The starting design is a 77-residue minibinder that lays its second and third helices against an Actinoplanes protein containing an Rv2525c-like glycoside hydrolase-like domain.

Target sequence: MALSVFDRGIDYAGFRPHPITGPAAHGAKFVIRYSAGVGNTRHTTQWKLCGRDELHRLLRAGYDVIANSEWYESRVTEGAKAGTADGAADLAFWRERGLARGASIYVSWDEGQPDHHRHGRLAAYLAAYQRALNGHYHVDLYAGDVAIADMRARGLIRYGWRAMADAWSDNGHFFKPGADWRDHAAKVRQVSAAHLWQNGNRWFEGQADEDVILRLPVGSHREAASAGHPSLRPDPVR

Starting binder sequence: MSLEEMAKILAEIILKEFRKEVNSNLKGKEAIQAFYKWFKKRYNEVVEYLKKLGYSESEIDHILDLFSELAYERLRQ

Here is the predicted structure of the unmutated complex.
Amino acid sequence: MALSVFDRGIDYAGFRPHPITGPAAHGAKFVIRYSAGVGNTRHTTQWKLCGRDELHRLLRAGYDVIANSEWYESRVTEGAKAGTADGAADLAFWRERGLARGASIYVSWDEGQPDHHRHGRLAAYLAAYQRALNGHYHVDLYAGDVAIADMRARGLIRYGWRAMADAWSDNGHFFKPGADWRDHAAKVRQVSAAHLWQNGNRWFEGQADEDVILRLPVGSHREAASAGHPSLRPDPVR
Amino acid sequence: MSLEEMAKILAEIILKEFRKEVNSNLKGKEAIQAFYKWFKKRYNEVVEYLKKLGYSESEIDHILDLFSELAYERLRQ
């Protein structure tokens, strides 16, 4: 099932609410699931990680799947050594789960502080993370619009996933009572370069966050699998 | 015993302990949120228990997935 602009999905890190009840029952078309870099082996992260067979179960249930990596909110600003270690750990993690070659892994910067010194360390992290993926996956970024735009301008990511943190929120673009969520998504698309938007709406009594596709492709499992790596390329690499 | 039967047993045991330890009359959203926070701290213990019973990592992942659905449905009622 192909994704479309403004399709909705969910991301969750824990209790595993109801993604296996199928997208038709809840309207979700994709699920974003977690790894944690070197944190993949930490006791404190185990409860949020994508399960060993979960990717396959989600695909069978009709969802597309998008990979994320988040240990802690500022991990990705710790420079090249951290990027190398996390990229190697996540390469192993996602291969074990069967994520299609050529898919994206979105690493997470969940802080909103504009700090050009940390942009340099973020850039070093991303470059090292990408090298550690050894051409198997592509690193992309969950962050605020300013960081996404900067890393895209540097050629370090292809796609952005706009975070819902208050510092990143665009003038109350969470759902408002009575508003059509598509109208909000269209406004965000006009001002954000991101491909995915975590909009602040929640599903399953608060256990999952809602995400909206602003632009395609997003680097999902099915996009990579159906294109057949290396055919998941809009243009040849430069 | 099927993985579904094990998930049912696990849900009964874990939810009983939750209600006992949290001493909660919470329902719906509040119960689910309280359970999420409480169970997060016990996740590794449950995994180790299932390993001691002889389940593989794949089987444990499946049991926990079924367990999560059962727990959610019971707590939202």
């Amino acid at each position: 099932m192909a994704l479309s602009v403004f399709d909705r999905g969910i991301d969750y890190a824990g209790f595993r609410p109801h993604p296996i009840t199928g997208p038709a029952a809840h309207g979700a078309k994709f699920v974003i699931r977690y790894s944690a870099g070197v944190g993949n082996t930490r006791h404190t992260t185990q409860w949020k990680l994508c399960g060993r067979d979960e990717l396959h179960r989600l695909l069978r249930a009709g969802y597309d799947v998008i990979a994320n990596s988040e240990w802690y909110e500022s991990r990705v600003t710790e420079g090249a050594k951290a990027g190398t270690a996390d990229g190697a750990a996540d390469l192993a993690f996602w291969r074990e789960r069967g994520l299609a070659r050529g898919a994206s892994i979105y690493v997470s910067w969940d802080e909103g502080q504009p700090d050009h010194h940390r942009h340099g360390r973020l850039a070093a992290y991303l470059a090292a993370y990408q090298r550690a993926l050894n051409g198997h996956y592509h690193v992309d970024l969950y962050a605020g619009d300013v960081a996404i735009a900067d890393m895209r301008a540097r050629g370090l990511i292809r796609y952005g996933w706009r975070a819902m943190a208050d510092a990143w929120s665009d003038n109350g673009h969470f759902f408002k009572p009575g508003a059509d969520w598509r109208d909000h998504a269209a406004k965000v698309r006009q001002v954000s370069a991101a491909h995915l938007w975590q909009n602040g709406n929640r599903w399953f009594e608060g256990q999952a966050d809602e995400d909206v596709i602003l632009r395609l492709p997003v680097g999902s499992h099915r996009e990579a699998a159906s294109a057949g790596h290396p055919s998941l390329r809009p243009d040849p690499v430069r | 015993m099927s993985l579904e039967e094990m998930a049912k047993i696990l849900a009964e045991i874990i939810l009983k302990e939750f209600r006992k330890e949290v001493n909660s009359n919470l329902k719906g959203k509040e119960a689910i949120q309280a359970f999420y926070k409480w169970f997060k701290k016990r996740y590794n213990e449950v995994v180790e228990y299932l390993k001691k019973l002889g389940y593989s990592e794949s089987e444990i992942d499946h049991i926990l997935d079924l367990f999560s659905e059962l727990a959610y449905e019971r707590l939202r009622q």

Every structure and change in binding described here is computed, not measured. On helix 2, the binder's F35 and Y36 rest against target F15, and its Y43 against target Q46 and W47. On helix 3, the binder's S68, A71 and Y72 also surround F15, while its acidic E57, D61 and D65 pair with target arginines. Each mutant is built on the best design so far, called the reference.

Following L64G, how does the binder compare with the reference? It is predicted to bind far worse. Binder L64, on helix 3, only grazes target R16, yet the mutant has no reliable placement. Glycine probably destabilizes the helix and removes packing that supports the binding face.

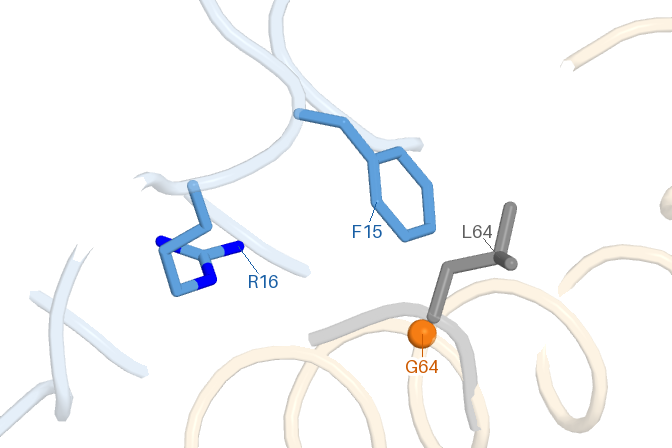
L64G near target F15 and R16, with the old side chain gray, the new one orange and target residues blue. Throughout, dashed lines are the polar contacts of just the one model drawn; a bond that most other predictions lack is treated as absent in the text.

Would Y43R/D61P bind better or worse? Far worse, by prediction. Binder Y43 covers target Q46 and W47, while binder D61 forms salt bridges with target R16 and R57. No dependable pose emerges without them. Losing the ring, losing the charge or putting proline in a helix could each be responsible.

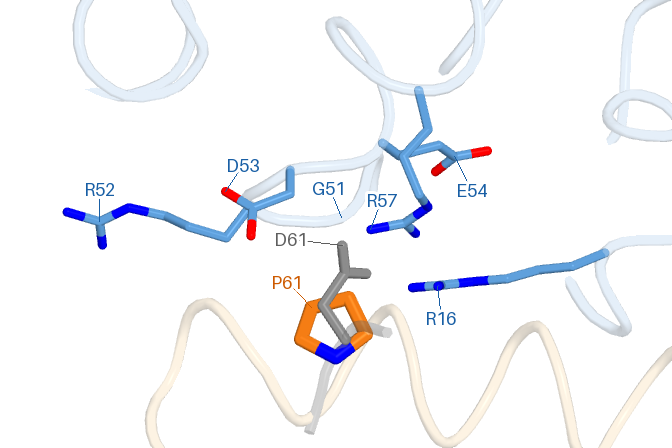
D61P laid onto the earlier design's pose, near target R16, D53, E54 and R57.

Does binding survive K29R/S68M intact? No, it is predicted to weaken. In the reference, binder K29 touches target E205, and binder S68 nestles against target F15 and R16. The mutant's position is uncertain. Arginine keeps the charge, so crowding by methionine is a plausible cause, though the two effects cannot be separated.

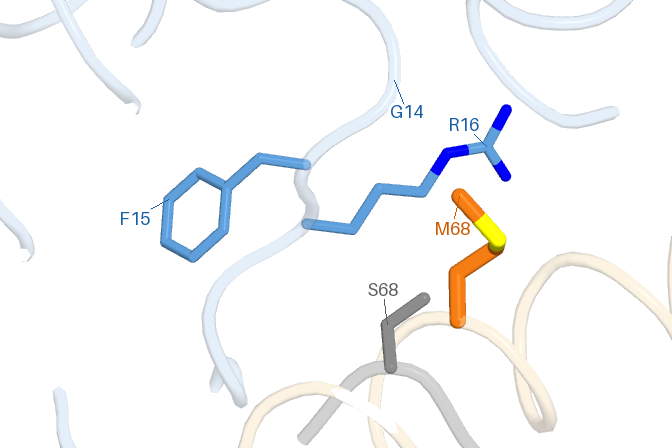
S68M beside target G14, F15 and R16.

What would you expect from S68I alone? Expect much weaker binding. A branched, nonpolar side chain replaces the small serine beside target F15 and R16, and no convincing complex results. This suggests that the site has little spare room, favors a hydroxyl, or both.

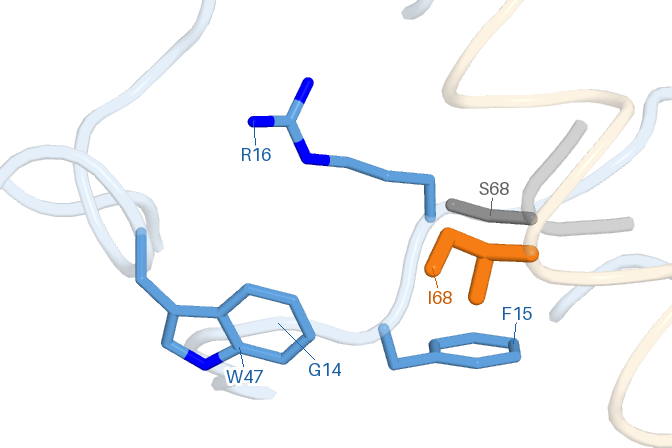
S68I beside target G14, F15, R16 and W47.

Is Y36K a weaker or stronger partner? Much weaker, the prediction says. The tyrosine on helix 2 lies against target F15 and Q207, whereas the lysine mutant cannot be placed reliably. A flexible, charged chain is presumably a poor replacement for a ring against phenylalanine.

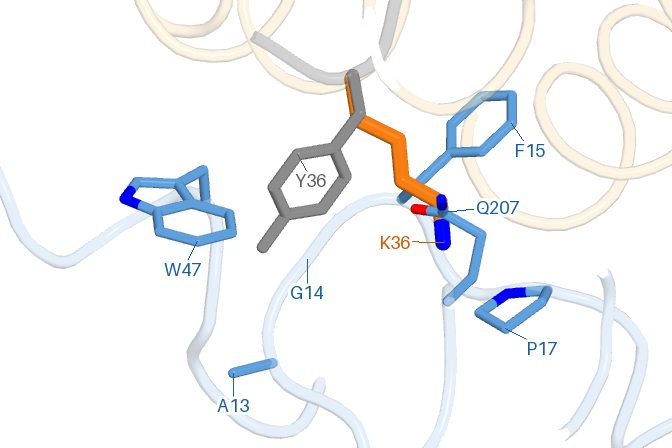
Y36K laid onto the earlier design's pose, near target F15, W47 and Q207.

How does Y43H/H62R compare with the reference, still the starting design? Its computed binding is far worse. Histidine offers target Q46 and W47 a smaller ring, and arginine puts positive charge where binder H62 skims target R57. Either might hurt, but no trustworthy pose is available to tell.

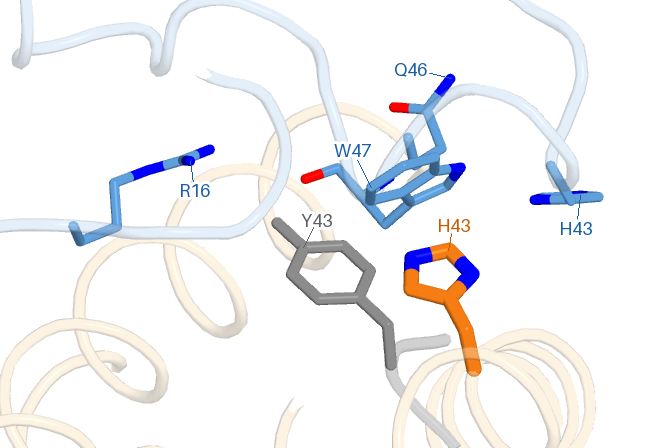
Y43H near target H43, Q46 and W47.

Before ordering S58W, should we count on better or worse binding? Better; predicted binding improves. On helix 3, serine's hydrogen bond to target D53 gives way to a broad ring lying against target R52 and D53. Binder D61 also trades its salt bridge with target R16 for one with R52, and escapes the like charge of target D53. Both the added surface and the rearranged charges may help. This mutant becomes the reference.

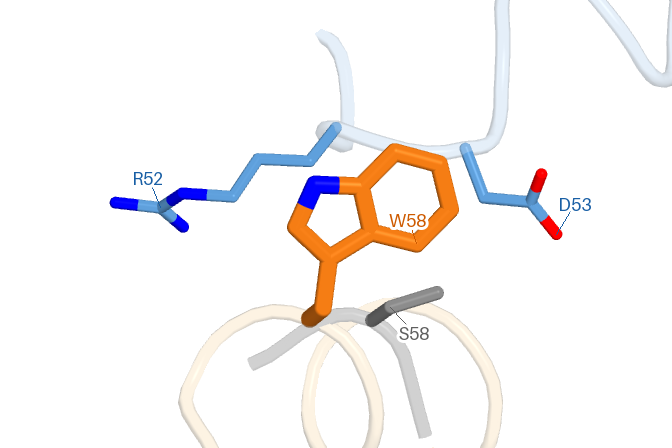
S58W beside target R52 and D53.

Does binding come through D65V unharmed? No, modelled binding drops. Binder D65, on helix 3, now pairs with target R16. Valine touches target R16, H18 and R57 but cannot form a salt bridge, and binder D61 switches from target R52 to R57. Nonpolar contact seems a poor exchange for an acid among these arginines.

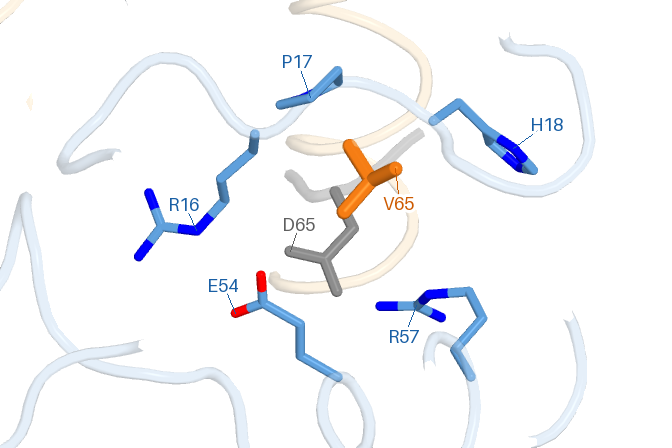
D65V among target R16, H18, E54 and R57.

What should happen with I32L/D65E? Expect stronger binding. Leucine on helix 2 keeps the contacts with target E205 and Q207 and also reaches F15. The longer acid pairs with target R57 instead of R16, though it remains near target E54. Binder F35, Y36 and F39 all gain contact with target W47. Neither substitution can take sole credit, and both are carried forward.

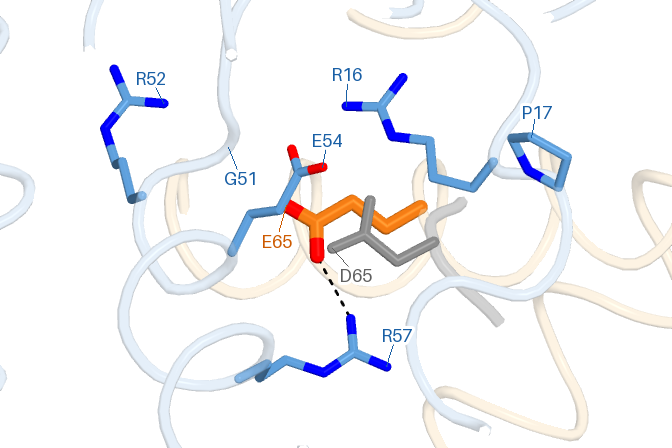
D65E among target R16, E54 and R57.

Does K40E/N44H make a weaker or stronger partner? A much stronger one, as modelled. On helix 2, histidine keeps asparagine's hydrogen bond to target H43 and adds one to Q46. Binder position 40 only brushes target H43, T44 and W47 with either charge. The new bond or the charge reversal may contribute, even as binder Y72 and R76 lose polar links to target E205. Both substitutions join the reference.

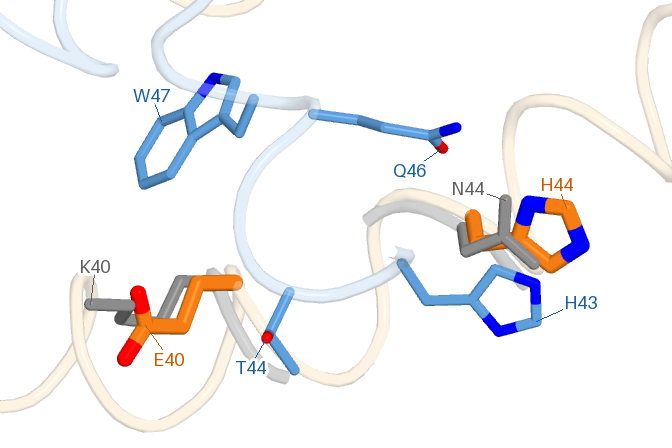
K40E/N44H beside target H43, T44, Q46 and W47.

After L32V, how does the binder measure up? Its predicted binding is far below that of the reference. Valine still meets target E205 and Q207 but falls short of F15, and binder F35 and F39 come away from target W47. Leucine's reach appears to help seat this whole stretch of helix.

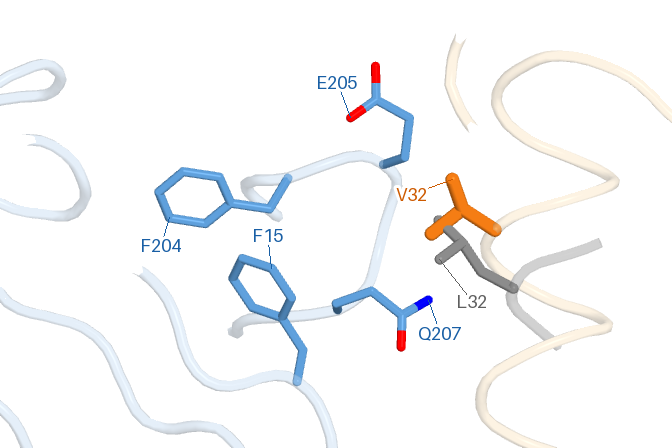
L32V near target F15, E205 and Q207.

Would R76Y be a better or worse binder to order? Far worse, according to the prediction. Binder R76, near the end of helix 3, hardly meets target E205, while tyrosine lies against it and forms a hydrogen bond. That local gain does not explain the result. Losses elsewhere might: binder L32, F35 and Y36 part from target Q207, W47 and A13, respectively.

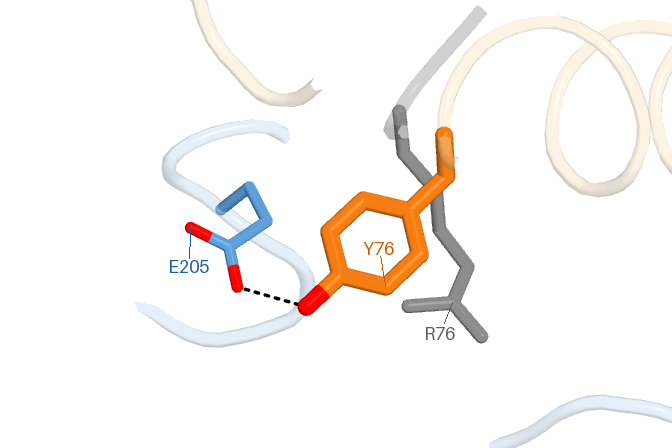
R76Y beside target E205.

Does binding withstand H44N/E65K? No, it is computed to weaken sharply, and the pose becomes uncertain. The reversion removes the histidine that bonds to target H43 and Q46, while lysine puts a positive charge where glutamate pairs with target R57. Repulsion is plausible, but the lost histidine may matter too.

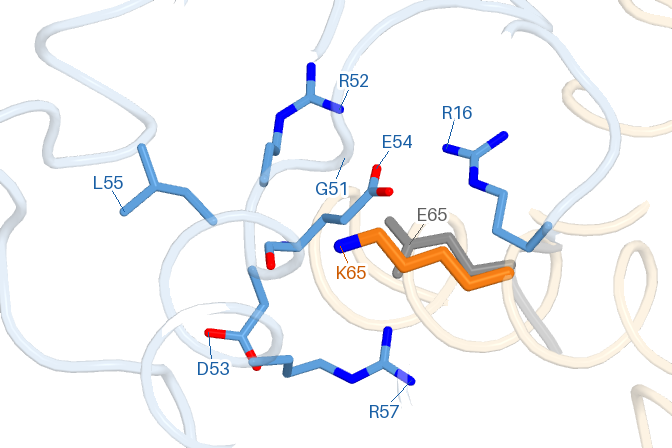
E65K laid onto the earlier design's pose, near target R16, E54 and R57.

What would you anticipate from L32P? Expect far weaker binding. Of leucine's target partners F15, E205 and Q207, proline retains only Q207, and binder F35 loses target F15 and W47. As with valine, reach is lost, and proline may also distort helix 2.

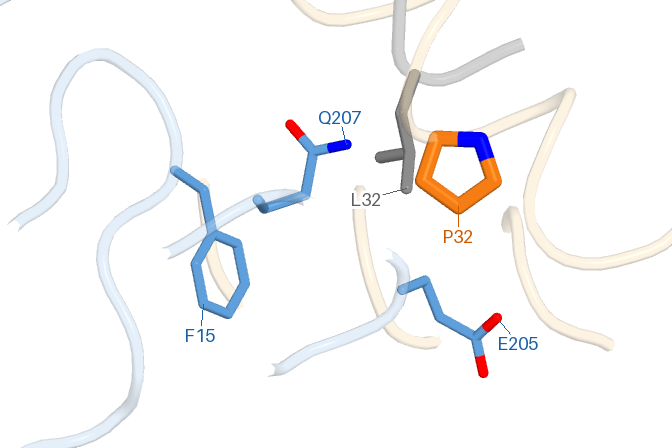
L32P near target F15, E205 and Q207.

Is E57Q/S68E weaker or stronger? Far weaker, by prediction, with no well-defined pose. Glutamine cannot keep binder E57's salt bridge to target R52. Binder S68 now hydrogen-bonds to target W47 and the backbone of G14, in a niche glutamate probably overfills. That fits the methionine and isoleucine mutants, although either substitution could contribute here.

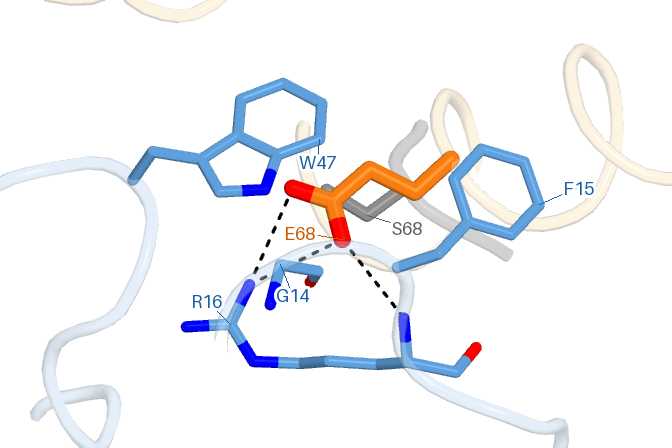
S68E among target G14, F15, R16 and W47.

With F39Y/R76I, where does the binder stand against the reference? It is modelled to bind far worse. Binder F39 rests on target W47 and binder R76 lightly touches target E205, but neither replacement holds a steady contact. Binder L32 and F35 also leave target F15. The nonpolar face seems to be unsettled, though by which substitution is unclear.

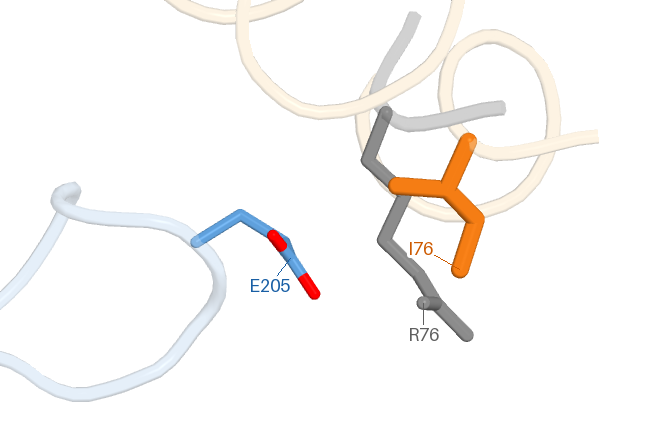
R76I near target E205.

The best design overall carries I32L/K40E/N44H/S58W/D65E. It has a confidently modelled interface and is predicted to bind far better than the starting design.

Final binder sequence: MSLEEMAKILAEIILKEFRKEVNSNLKGKEALQAFYKWFEKRYHEVVEYLKKLGYSEWEIDHILELFSELAYERLRQ

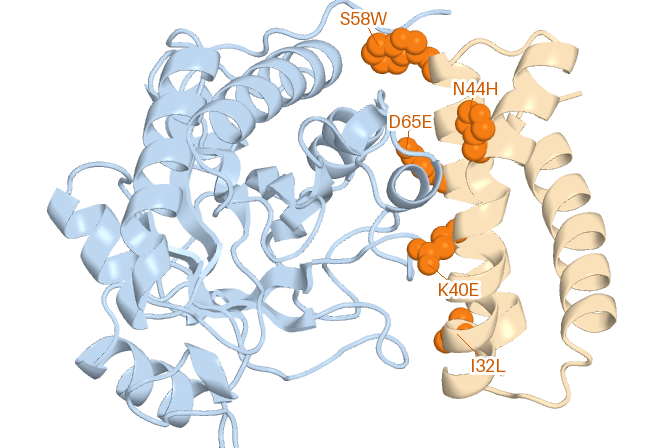
The whole final complex, with the target pale blue, the binder pale orange and side chains that differ from the start as orange spheres.

So what does this target want from a binder? Around target F15 and W47, the predictions favor a nonpolar, largely aromatic face, made of binder L32, F35, Y36, F39 and Y43 on helix 2 and A71, Y72 and L75 on helix 3, with a small serine at 68. Beside target H43 and Q46, they favor a hydrogen-bonding histidine at binder position 44, whose gain comes together with binder E40. At target R52 and R57, they favor acids at binder positions 57, 61 and 65, with tryptophan at 58 lying over R52.

The predictions argue against glycine or proline within the binder's helices, a shorter side chain at 32, lysine at 36, loss of the acid at 65 and bulk at 68. They also caution against judging a substitution by its own contacts, since tyrosine at binder position 76 gains a hydrogen bond while the design as a whole fares far worse.